Redesigning an antibody Fv against ferrous iron transport protein A

The target is ferrous iron transport protein A from Eubacteriales: MERLVSLSGLKTGESAMITELLAQGAMYARLLDLGFTCGSRVCCLFSSALGNPRAYWVRGTVIALRHADAELVLCEAQPGEPEGEA

The starting Fv, with heavy chain (HC) and light chain (LC) each numbered sequentially: VH: QVQLQQSAAELARPGASVKMSCKASGYTLTSQYMHWVKQRPGQGLEWIGYILIVLSTTEYNQNFKDKTTLTADKSSSTAYMQLNSLTSEDSAVYYCARFDNHKSTSYWGQGTLVTVSA VL: DIVLTQSPASLAVSLGQRATISCRASESLEVGDTTFLNWFQQTPGQPPKLLIYGASNLKSGVPARFSGSGSGTDFSLNIHPMEEDDTAMYFCQQTYDDRYTFGGGTKLEIK

Backbone model:
């Protein structure tokens, strides 16, 4: 049931588990500092009026990422898991 | 161990095209970048570009953007580079290479020699 | 694009002496404590071999006579003592962005 998607492919309210950062160099270091680490859960919260950047919930913080940056965050989608399971 | 096997040397005429391959074997890192590098005889290394195989996204050195096309077949762990409109300046060895993001390790193919001769 | 300028282009060094190759980047290659500069050795007919990563970290299996130093935009590769097997081309490479560009190279020979 393993399905790899990029973070940029999550729709509002969808969650996934980060499996790999594909960014290189300085961007890789920046994403780690922001809490985008392998094994972390991330949720797409909303996007700006132009659809880019988009806001993500990760490790208790809201982080805005541009599409090009989010595209480099690989995730594993969870089958049938809805937003805000609570 | 990752090993990169490149296709055989090519002999071509000016104006032709060639397409070379780079097949990864051993422990295949399908989510990794495959870089391509040109080296003319006795000269330095020129970075051509990469393909990120899992997403099929590419980035090119501006000097090669109109010269080259990078593609990949994810199922066979094979990357391809096509050179178009060959001239004598395209005569070189072309390497594929992988650079591990976190271990500062590099894996290089053996190189494909392209010779363009009238 | 980040430009790497190596000097000298060619260097002849006596056996047992020190060889020093410099690499200058057009912008800083550092983020925090991480430096995004590698050094490669290439002997004729062979692909490049990684010697130094992160400006100063010796790759496993590389002899201790190789060392790297520098920070920001200015970096050096040192070989001491120079041995016959060290006759090769040497390249610096930046990995700061995703456009892994190389320096122009330095041809090192025994004097």
């Amino acid at each position: 049931m393993e399905r790899l998607v990029s973070l940029s492919g999550l729709k509002t309210g969808e969650s996934a588990m980060i499996t790999e950062l594909l960014a290189q160099g300085a961007m890789y270091a920046r994403l780690l500092d922001l809490g985008f680490t392998c094994g972390s859960r991330v949720c797409c919260l909303f996007s700006s009026a132009l659809g880019n950047p988009r806001a993500y919930w990760v490790r208790g913080t809201v982080i805005a990422l541009r599409h090009a940056d989010a595209e480099l965050v690989l995730c594993e989608a969870q089958p049938g898991e809805p937003e805000g399971e609570a | 161990q990752v090993q990169l096997q490149q296709s055989a040397a090519e002999l071509a005429r000016p104006g032709a095209s060639v397409k070379m391959s780079c097949k990864a074997s051993g422990y295949t890192l399908t989510s990794q970048y495959m870089h391509w590098v040109k080296q003319r005889p006795g000269q330095g290394l020129e970075w051509i570009g990469y393909i990120l195989i899992v997403l099929s996204t590419t980035e090119y050195n501006q000097n090669f953007k109109d010269k080259t096309t990078l593609t990949a077949d994810k199922s066979s762990s094979t990357a391809y580079m096509q050179l178009n409109s060959l001239t004598s300046e395209d005569s070189a060895v072309y390497y594929c290479a992988r650079f591990d993001n976190h271990k500062s390790t590099s894996y290089w193919g053996q190189g494909t020699l392209v010779t363009v001769s009238a | 694009d980040i430009v790497l300028t190596q000097s000298p282009a060619s260097l002849a060094v006596s056996l047992g002496q020190r060889a020093t190759i410099s690499c200058r980047a057009s912008e800083s290659l550092e983020v925090g404590d991480t430096t995004f500069l590698n050094w490669f050795q290439q002997t004729p007919g062979q692909p490049p071999k990684l010697l130094i990563y992160g400006a100063s970290n010796l790759k496993s299996g590389v002899p201790a006579r190789f060392s790297g130093s520098g920070s920001g935009t200015d970096f050096s590769l040192n070989i001491h003592p120079m041995e016959e097997d060290d006759t090769a081309m040497y390249f610096c490479q930046q990995t700061y962005d995703d456009r892994y560009t190389f320096g122009g190279g330095t041809k090192l020979e025994i004097k």

All structures and binding effects described here are computed predictions, and none comes from a laboratory measurement.

The first variant replaces HC Tyr50 with Trp in CDR-H2, where the tyrosine only grazes target Gln24. This yields a binder predicted to grip the target about as firmly as the incumbent, for now the starting design. Trp also just brushes Gln24, so the larger ring seems to find no extra surface to cover. Tyr50 stays.

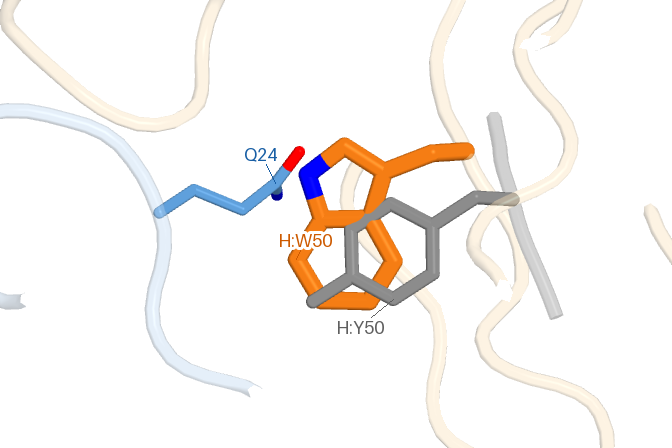
HC Tyr50 to Trp beside target Gln24, with the old side chain in gray, the new one in orange and the target in blue. The close-ups each come from a single predicted structure, whose polar contacts are dashed; the text counts only contacts that most of the models share.

Next the binder is altered by HC Leu52 to Met, at a CDR-H2 position that rests against target Leu22. Its predicted grip is loosened, and Leu52 is retained. The variant has no reliable modelled pose, so its contacts are unknown. Both side chains are hydrophobic, but branched leucine may fit against Leu22 better than the longer, more flexible methionine.

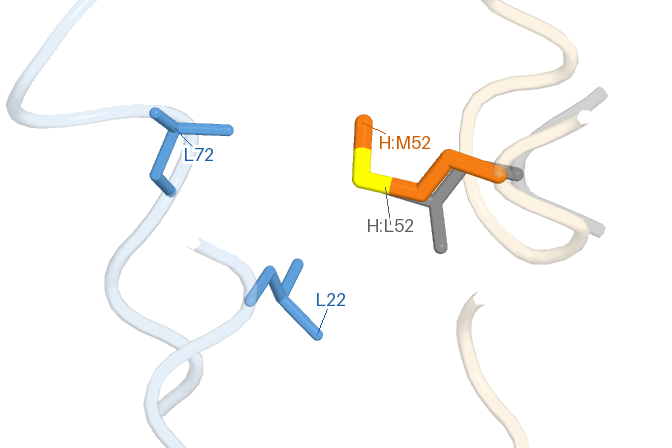
HC Leu52 to Met, with target Leu22 and Leu72.

In CDR-L1, LC Val31 touches target Ala26. The binder carrying LC Val31 to Tyr outperforms the incumbent in predicted binding and takes its place. Tyr keeps the Ala26 contact, extends along the target helix over Ala29 and Arg30, and hydrogen bonds to Asp33. The likely advantage is reach: the ring covers surface that valine cannot, and its hydroxyl suits the carboxylate farther along.

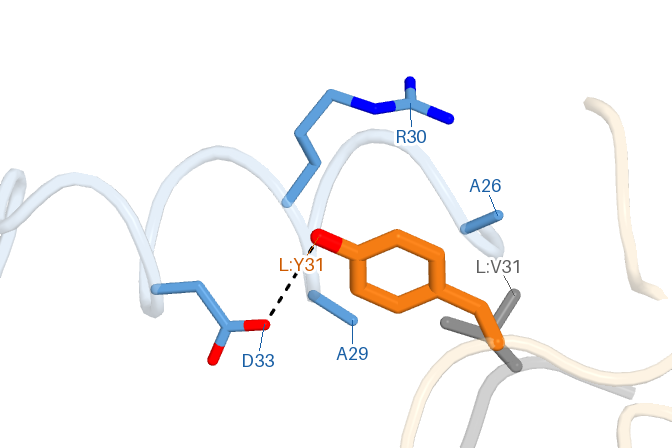
LC Val31 to Tyr, with target Ala26, Ala29, Arg30 and Asp33.

The next variant pairs HC Tyr33 to Arg with LC Phe36 to Tyr. Tyr33, in CDR-H1, hydrogen bonds to the backbone of target Leu22 and lies against Leu22 and Gln24, while Phe36, in CDR-L1, covers target Gly25 and Ala26. As a result of the pair, predicted affinity decreases, and the incumbent stands. No dependable pose emerges. Losing a ring that both packs and hydrogen bonds is a plausible cause, but this variant cannot separate the two replacements.

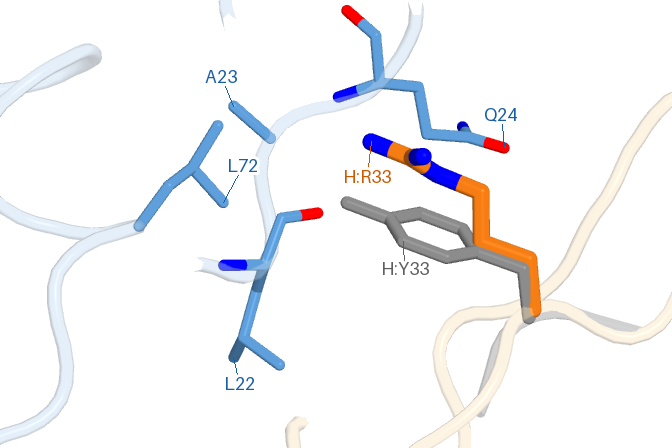
HC Tyr33 to Arg, laid onto the earlier design's pose, with target Leu22, Ala23, Gln24 and Leu72.

Three replacements then come together: HC Leu55 to Ser, LC Tyr31 to His and LC Tyr96 to Phe. Leu55, in CDR-H2, contacts target Leu22, and LC Tyr31 spans the helix from Ala26 to Asp33. Tyr96, in CDR-L3, sits against target Ala26 and shares a backbone-to-backbone hydrogen bond with it. One would expect this variant to bind far more weakly than the incumbent, and it is dropped. Its pose is uncertain. Ser gives up hydrophobic bulk and His has less reach than Tyr, whereas Phe could in principle keep the backbone bond, but the blame cannot be assigned to any one of them.

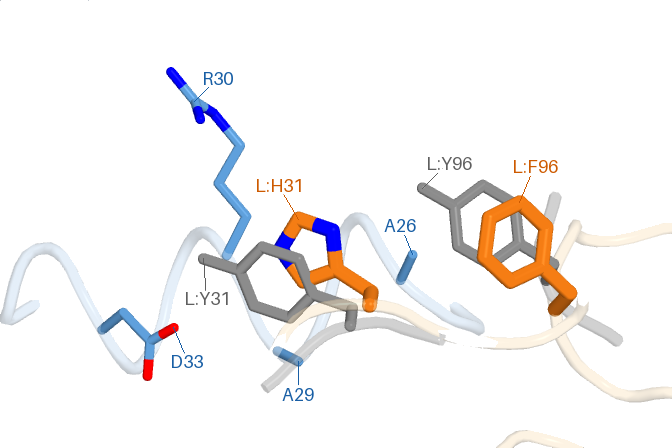
LC Tyr31 to His and LC Tyr96 to Phe, with target Ala26, Ala29, Arg30 and Asp33.

Another variant combines HC Thr57 to Arg with LC Phe36 to Tyr. Thr57, in CDR-H2, has no consistent target contact, and Phe36 lies over target Gly25 and Ala26. The resulting binder is predicted to grip far more firmly, and it becomes the incumbent with both replacements. Arg57 forms a salt bridge with target Glu71, hydrogen bonds to the backbone of Ala68 and leans on Leu72, while Tyr36 keeps the contacts that Phe had. The new interactions point to arginine as the main contributor, though neither replacement is tested alone here. Since Tyr36 is evidently tolerated, suspicion for the earlier paired loss falls more heavily on HC Arg33.

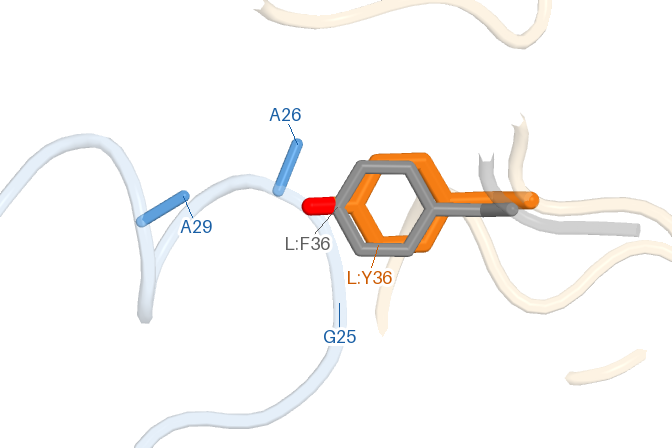
LC Phe36 to Tyr, with target Gly25, Ala26 and Ala29.

The binder is now altered by HC Ser31 to Arg, at a CDR-H1 position with no steady hold on the target. Its predicted grip stays about as it was, so the replacement is not adopted. Arg does form a salt bridge with target Glu20 and rests on Leu74. These contacts do not explain the flat result, although an exposed ion pair may barely repay the cost of shedding water and ordering a long side chain.

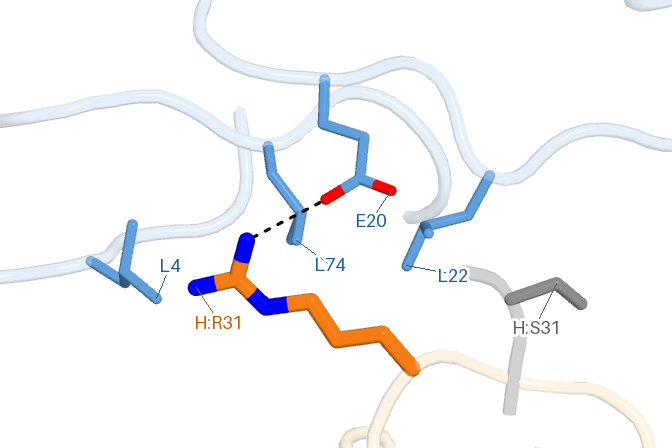
HC Ser31 to Arg, with the old binder laid onto the new pose and target Leu4, Glu20, Leu22 and Leu74 drawn.

HC Tyr33 to Arg returns, this time with LC Thr95 to Ile. Tyr33 engages target Leu22 and Gln24 as before, and Thr95, in CDR-L3, only skims target Gly25 and Ala26. This binder underperforms the incumbent by a wide margin in predicted binding and is set aside. It has no trustworthy pose. Both variants containing Arg33 lose ground, which suggests that a flexible cation is a poor substitute for the ring at this target loop. Crowding by Ile95 could also contribute.

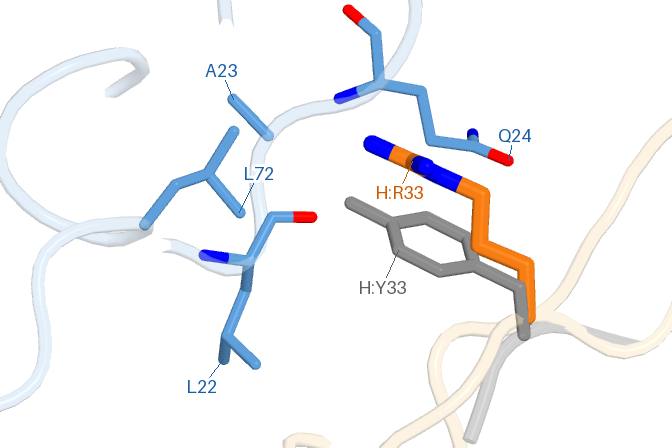
HC Tyr33 to Arg, placed on the earlier design's pose, with target Leu22, Ala23, Gln24 and Leu72.

The following variant carries HC Thr30 to Leu, HC Tyr50 to Glu and HC Arg57 to Lys. Thr30, in CDR-H1, grazes target Glu20, Tyr50 grazes Gln24, and Arg57 engages Ala68, Glu71 and Leu72. With these replacements, computed affinity decreases, and none is kept. Leu30 makes no lasting contact, and Glu50 gains a hydrogen bond to Gln24. Lys57 still lies against Glu71 and Leu72 but makes neither the salt bridge nor the backbone hydrogen bond. That loss is a likely cause, hinting that positive charge alone cannot replace arginine's longer reach and multiple hydrogen bond donors, though the other replacements may play a part.

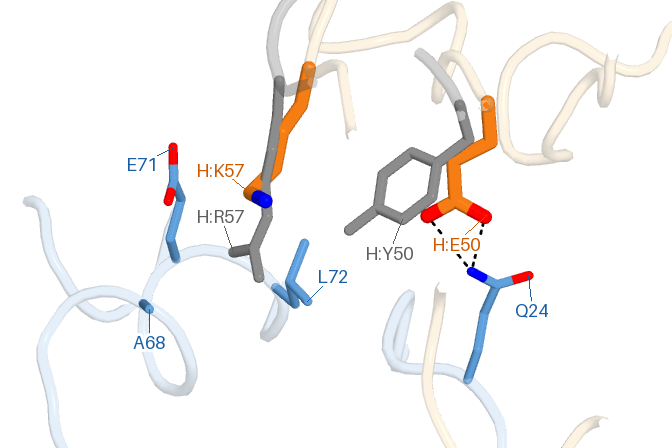
HC Arg57 to Lys and HC Tyr50 to Glu, with target Gln24, Ala68, Glu71 and Leu72.

HC Arg57 to Phe changes that same position alone, again starting from contacts with target Ala68, Glu71 and Leu72. One would expect this variant to bind much more weakly than the incumbent, so Arg57 remains. Phe touches only Glu71, and it can neither pair with the carboxylate nor donate a hydrogen bond to the Ala68 carbonyl. Taken with the lysine variant, this suggests that the site depends on the guanidinium group's polar interactions.

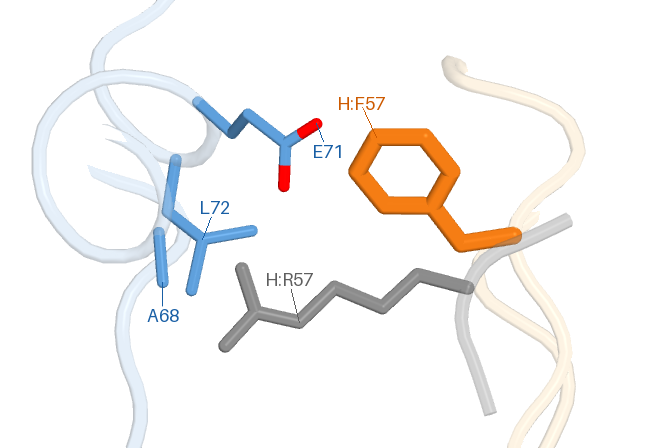
HC Arg57 to Phe, with target Ala68, Glu71 and Leu72.

In CDR-H3, HC His102 lies against target Tyr28. HC His102 to Gln yields a binder predicted to hold the target about as firmly as the incumbent, which is unchanged. Gln rests on Tyr28 too, so a flat amide apparently serves as well as the imidazole here.

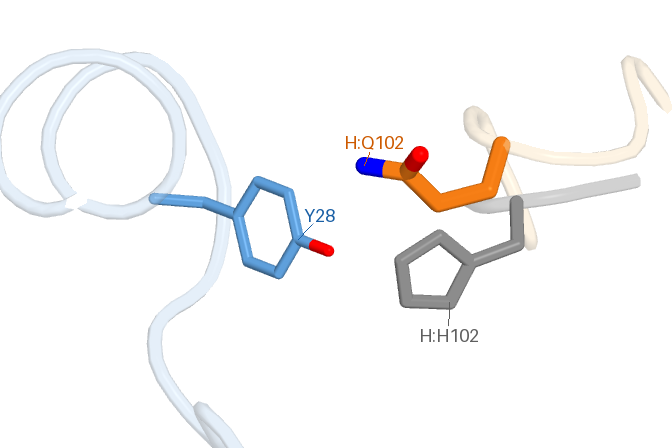
HC His102 to Gln, with target Tyr28.

The binder is next altered by HC Leu29 to Ser, HC Ser31 to Arg and HC His102 to Arg. The two CDR-H1 residues have no stable target contact, and His102 touches target Tyr28. The predicted grip is tightened, and all three replacements pass into the new incumbent. Arg31 again pairs with target Glu20 and contacts Leu74, Arg102 both lies against Tyr28 and hydrogen bonds to it, and Ser29 makes no steady contact. Because Arg31 alone made little difference, the gain may come from Arg102, from an effect of Ser29 on loop shape, or from the combination.

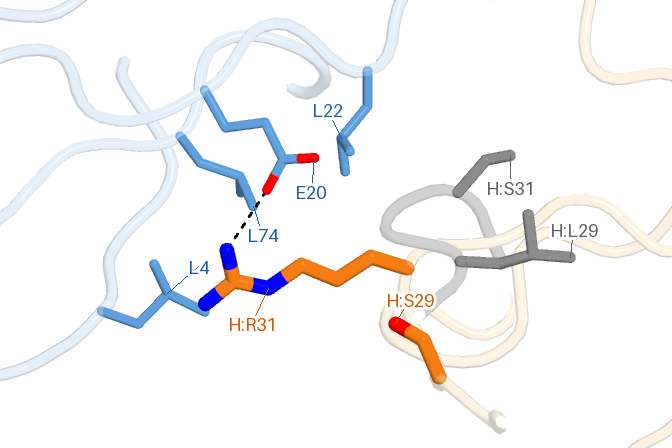
HC Ser31 to Arg and HC Leu29 to Ser, with the old binder laid onto the new pose and target Leu4, Glu20, Leu22 and Leu74 drawn.

HC Val54, in CDR-H2, makes only glancing contact with target Leu22. The binder carrying HC Val54 to Tyr roughly matches the incumbent in predicted binding, and Val54 stays. The ring settles against target Leu74, which HC Arg31 already touches, so it may add little newly buried surface.

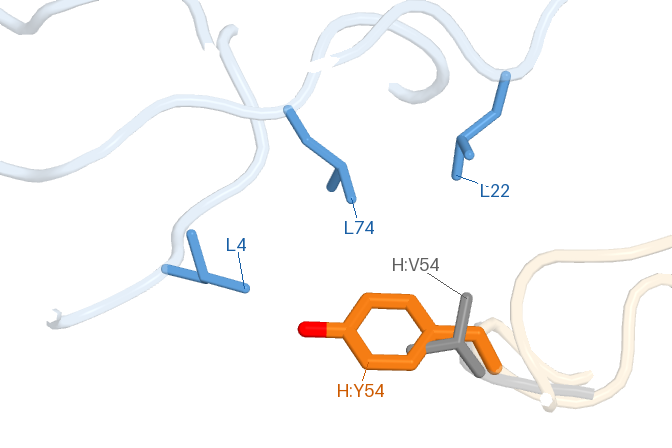
HC Val54 to Tyr, with target Leu4, Leu22 and Leu74.

LC Thr34 sits in CDR-L1 without any regular target contact. After LC Thr34 to Ser, predicted affinity holds about level, and the replacement is not carried forward. Ser makes no steady contact either, and removing a methyl group away from the target probably changes little.

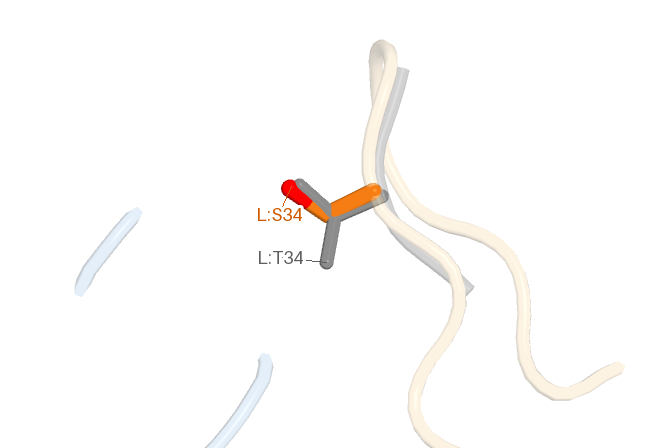
LC Thr34 to Ser, with no target residue near enough to be drawn.

LC Tyr100, in CDR-L3, lies against target Gln24 and hydrogen bonds to it. One would expect the LC Tyr100 to Gln variant to bind about as tightly as the incumbent, which keeps its place. Gln preserves a hydrogen bond to Gln24, but the ring's packing disappears, as does a separate hydrogen bond from HC His35 to Gln24. The contacts do not explain why these losses cost so little.

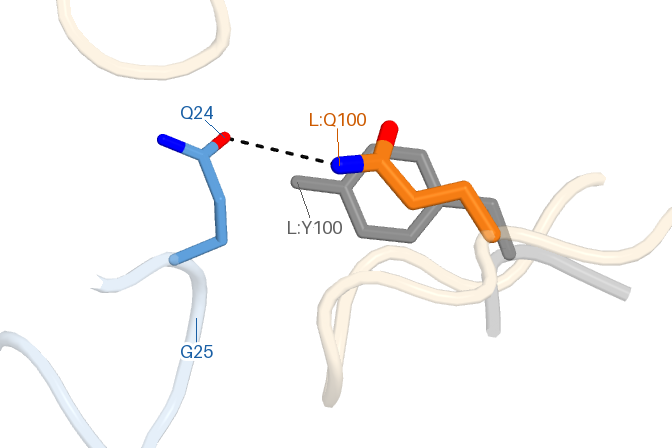
LC Tyr100 to Gln, with target Gln24 and Gly25.

The best design overall carries HC Leu29 to Ser, Ser31 to Arg, Thr57 to Arg and His102 to Arg, together with LC Val31 to Tyr and Phe36 to Tyr. It is predicted to bind far better than the starting Fv, and its interface is modelled with confidence.

Its sequence is: VH: QVQLQQSAAELARPGASVKMSCKASGYTSTRQYMHWVKQRPGQGLEWIGYILIVLSRTEYNQNFKDKTTLTADKSSSTAYMQLNSLTSEDSAVYYCARFDNRKSTSYWGQGTLVTVSA VL: DIVLTQSPASLAVSLGQRATISCRASESLEYGDTTYLNWFQQTPGQPPKLLIYGASNLKSGVPARFSGSGSGTDFSLNIHPMEEDDTAMYFCQQTYDDRYTFGGGTKLEIK

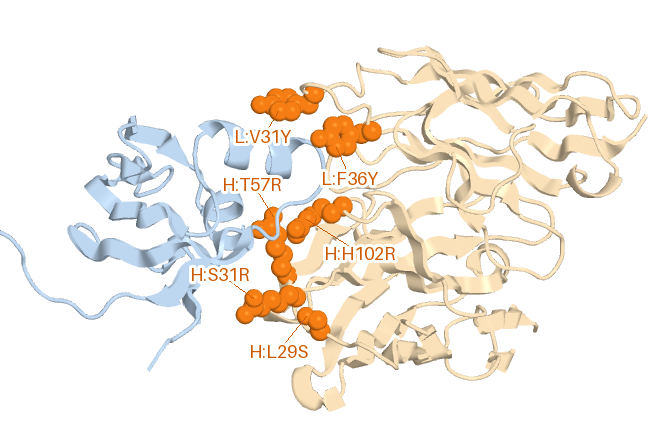
The whole final complex, with the target in pale blue, the binder in pale orange and the side chains that differ from the start as orange spheres.

Against this target, the predictions favor a binder that surrounds the loop from Leu22 to Gly25 and reaches the two nearby helices. The best-supported choices are arginine at HC 57, for target Glu71 and the Ala68 backbone, and tyrosine at LC 31, for the helical surface from Ala26 to Asp33. Target Leu22 appears to want the ring and hydroxyl of HC Tyr33 and the branched hydrophobic side chain of HC Leu52. LC Tyr36 and Tyr96 cover target Gly25 and Ala26, while HC His35 and LC Tyr100 hydrogen bond to Gln24, with Gln also tolerated at LC 100. Arginines at HC 31 and HC 102 suit target Glu20 and Tyr28, but their predicted benefit appears only together and alongside HC Ser29.

The predictions argue against Phe at HC 57 and Met at HC 52. They also disfavor Arg at HC 33, Lys at HC 57 and the combination of HC Ser55, LC His31 and LC Phe96, though all of these are seen only in variants with several replacements. Larger rings at HC 50 or HC 54 bring no predicted gain, so an added contact is not by itself a reason to keep a replacement.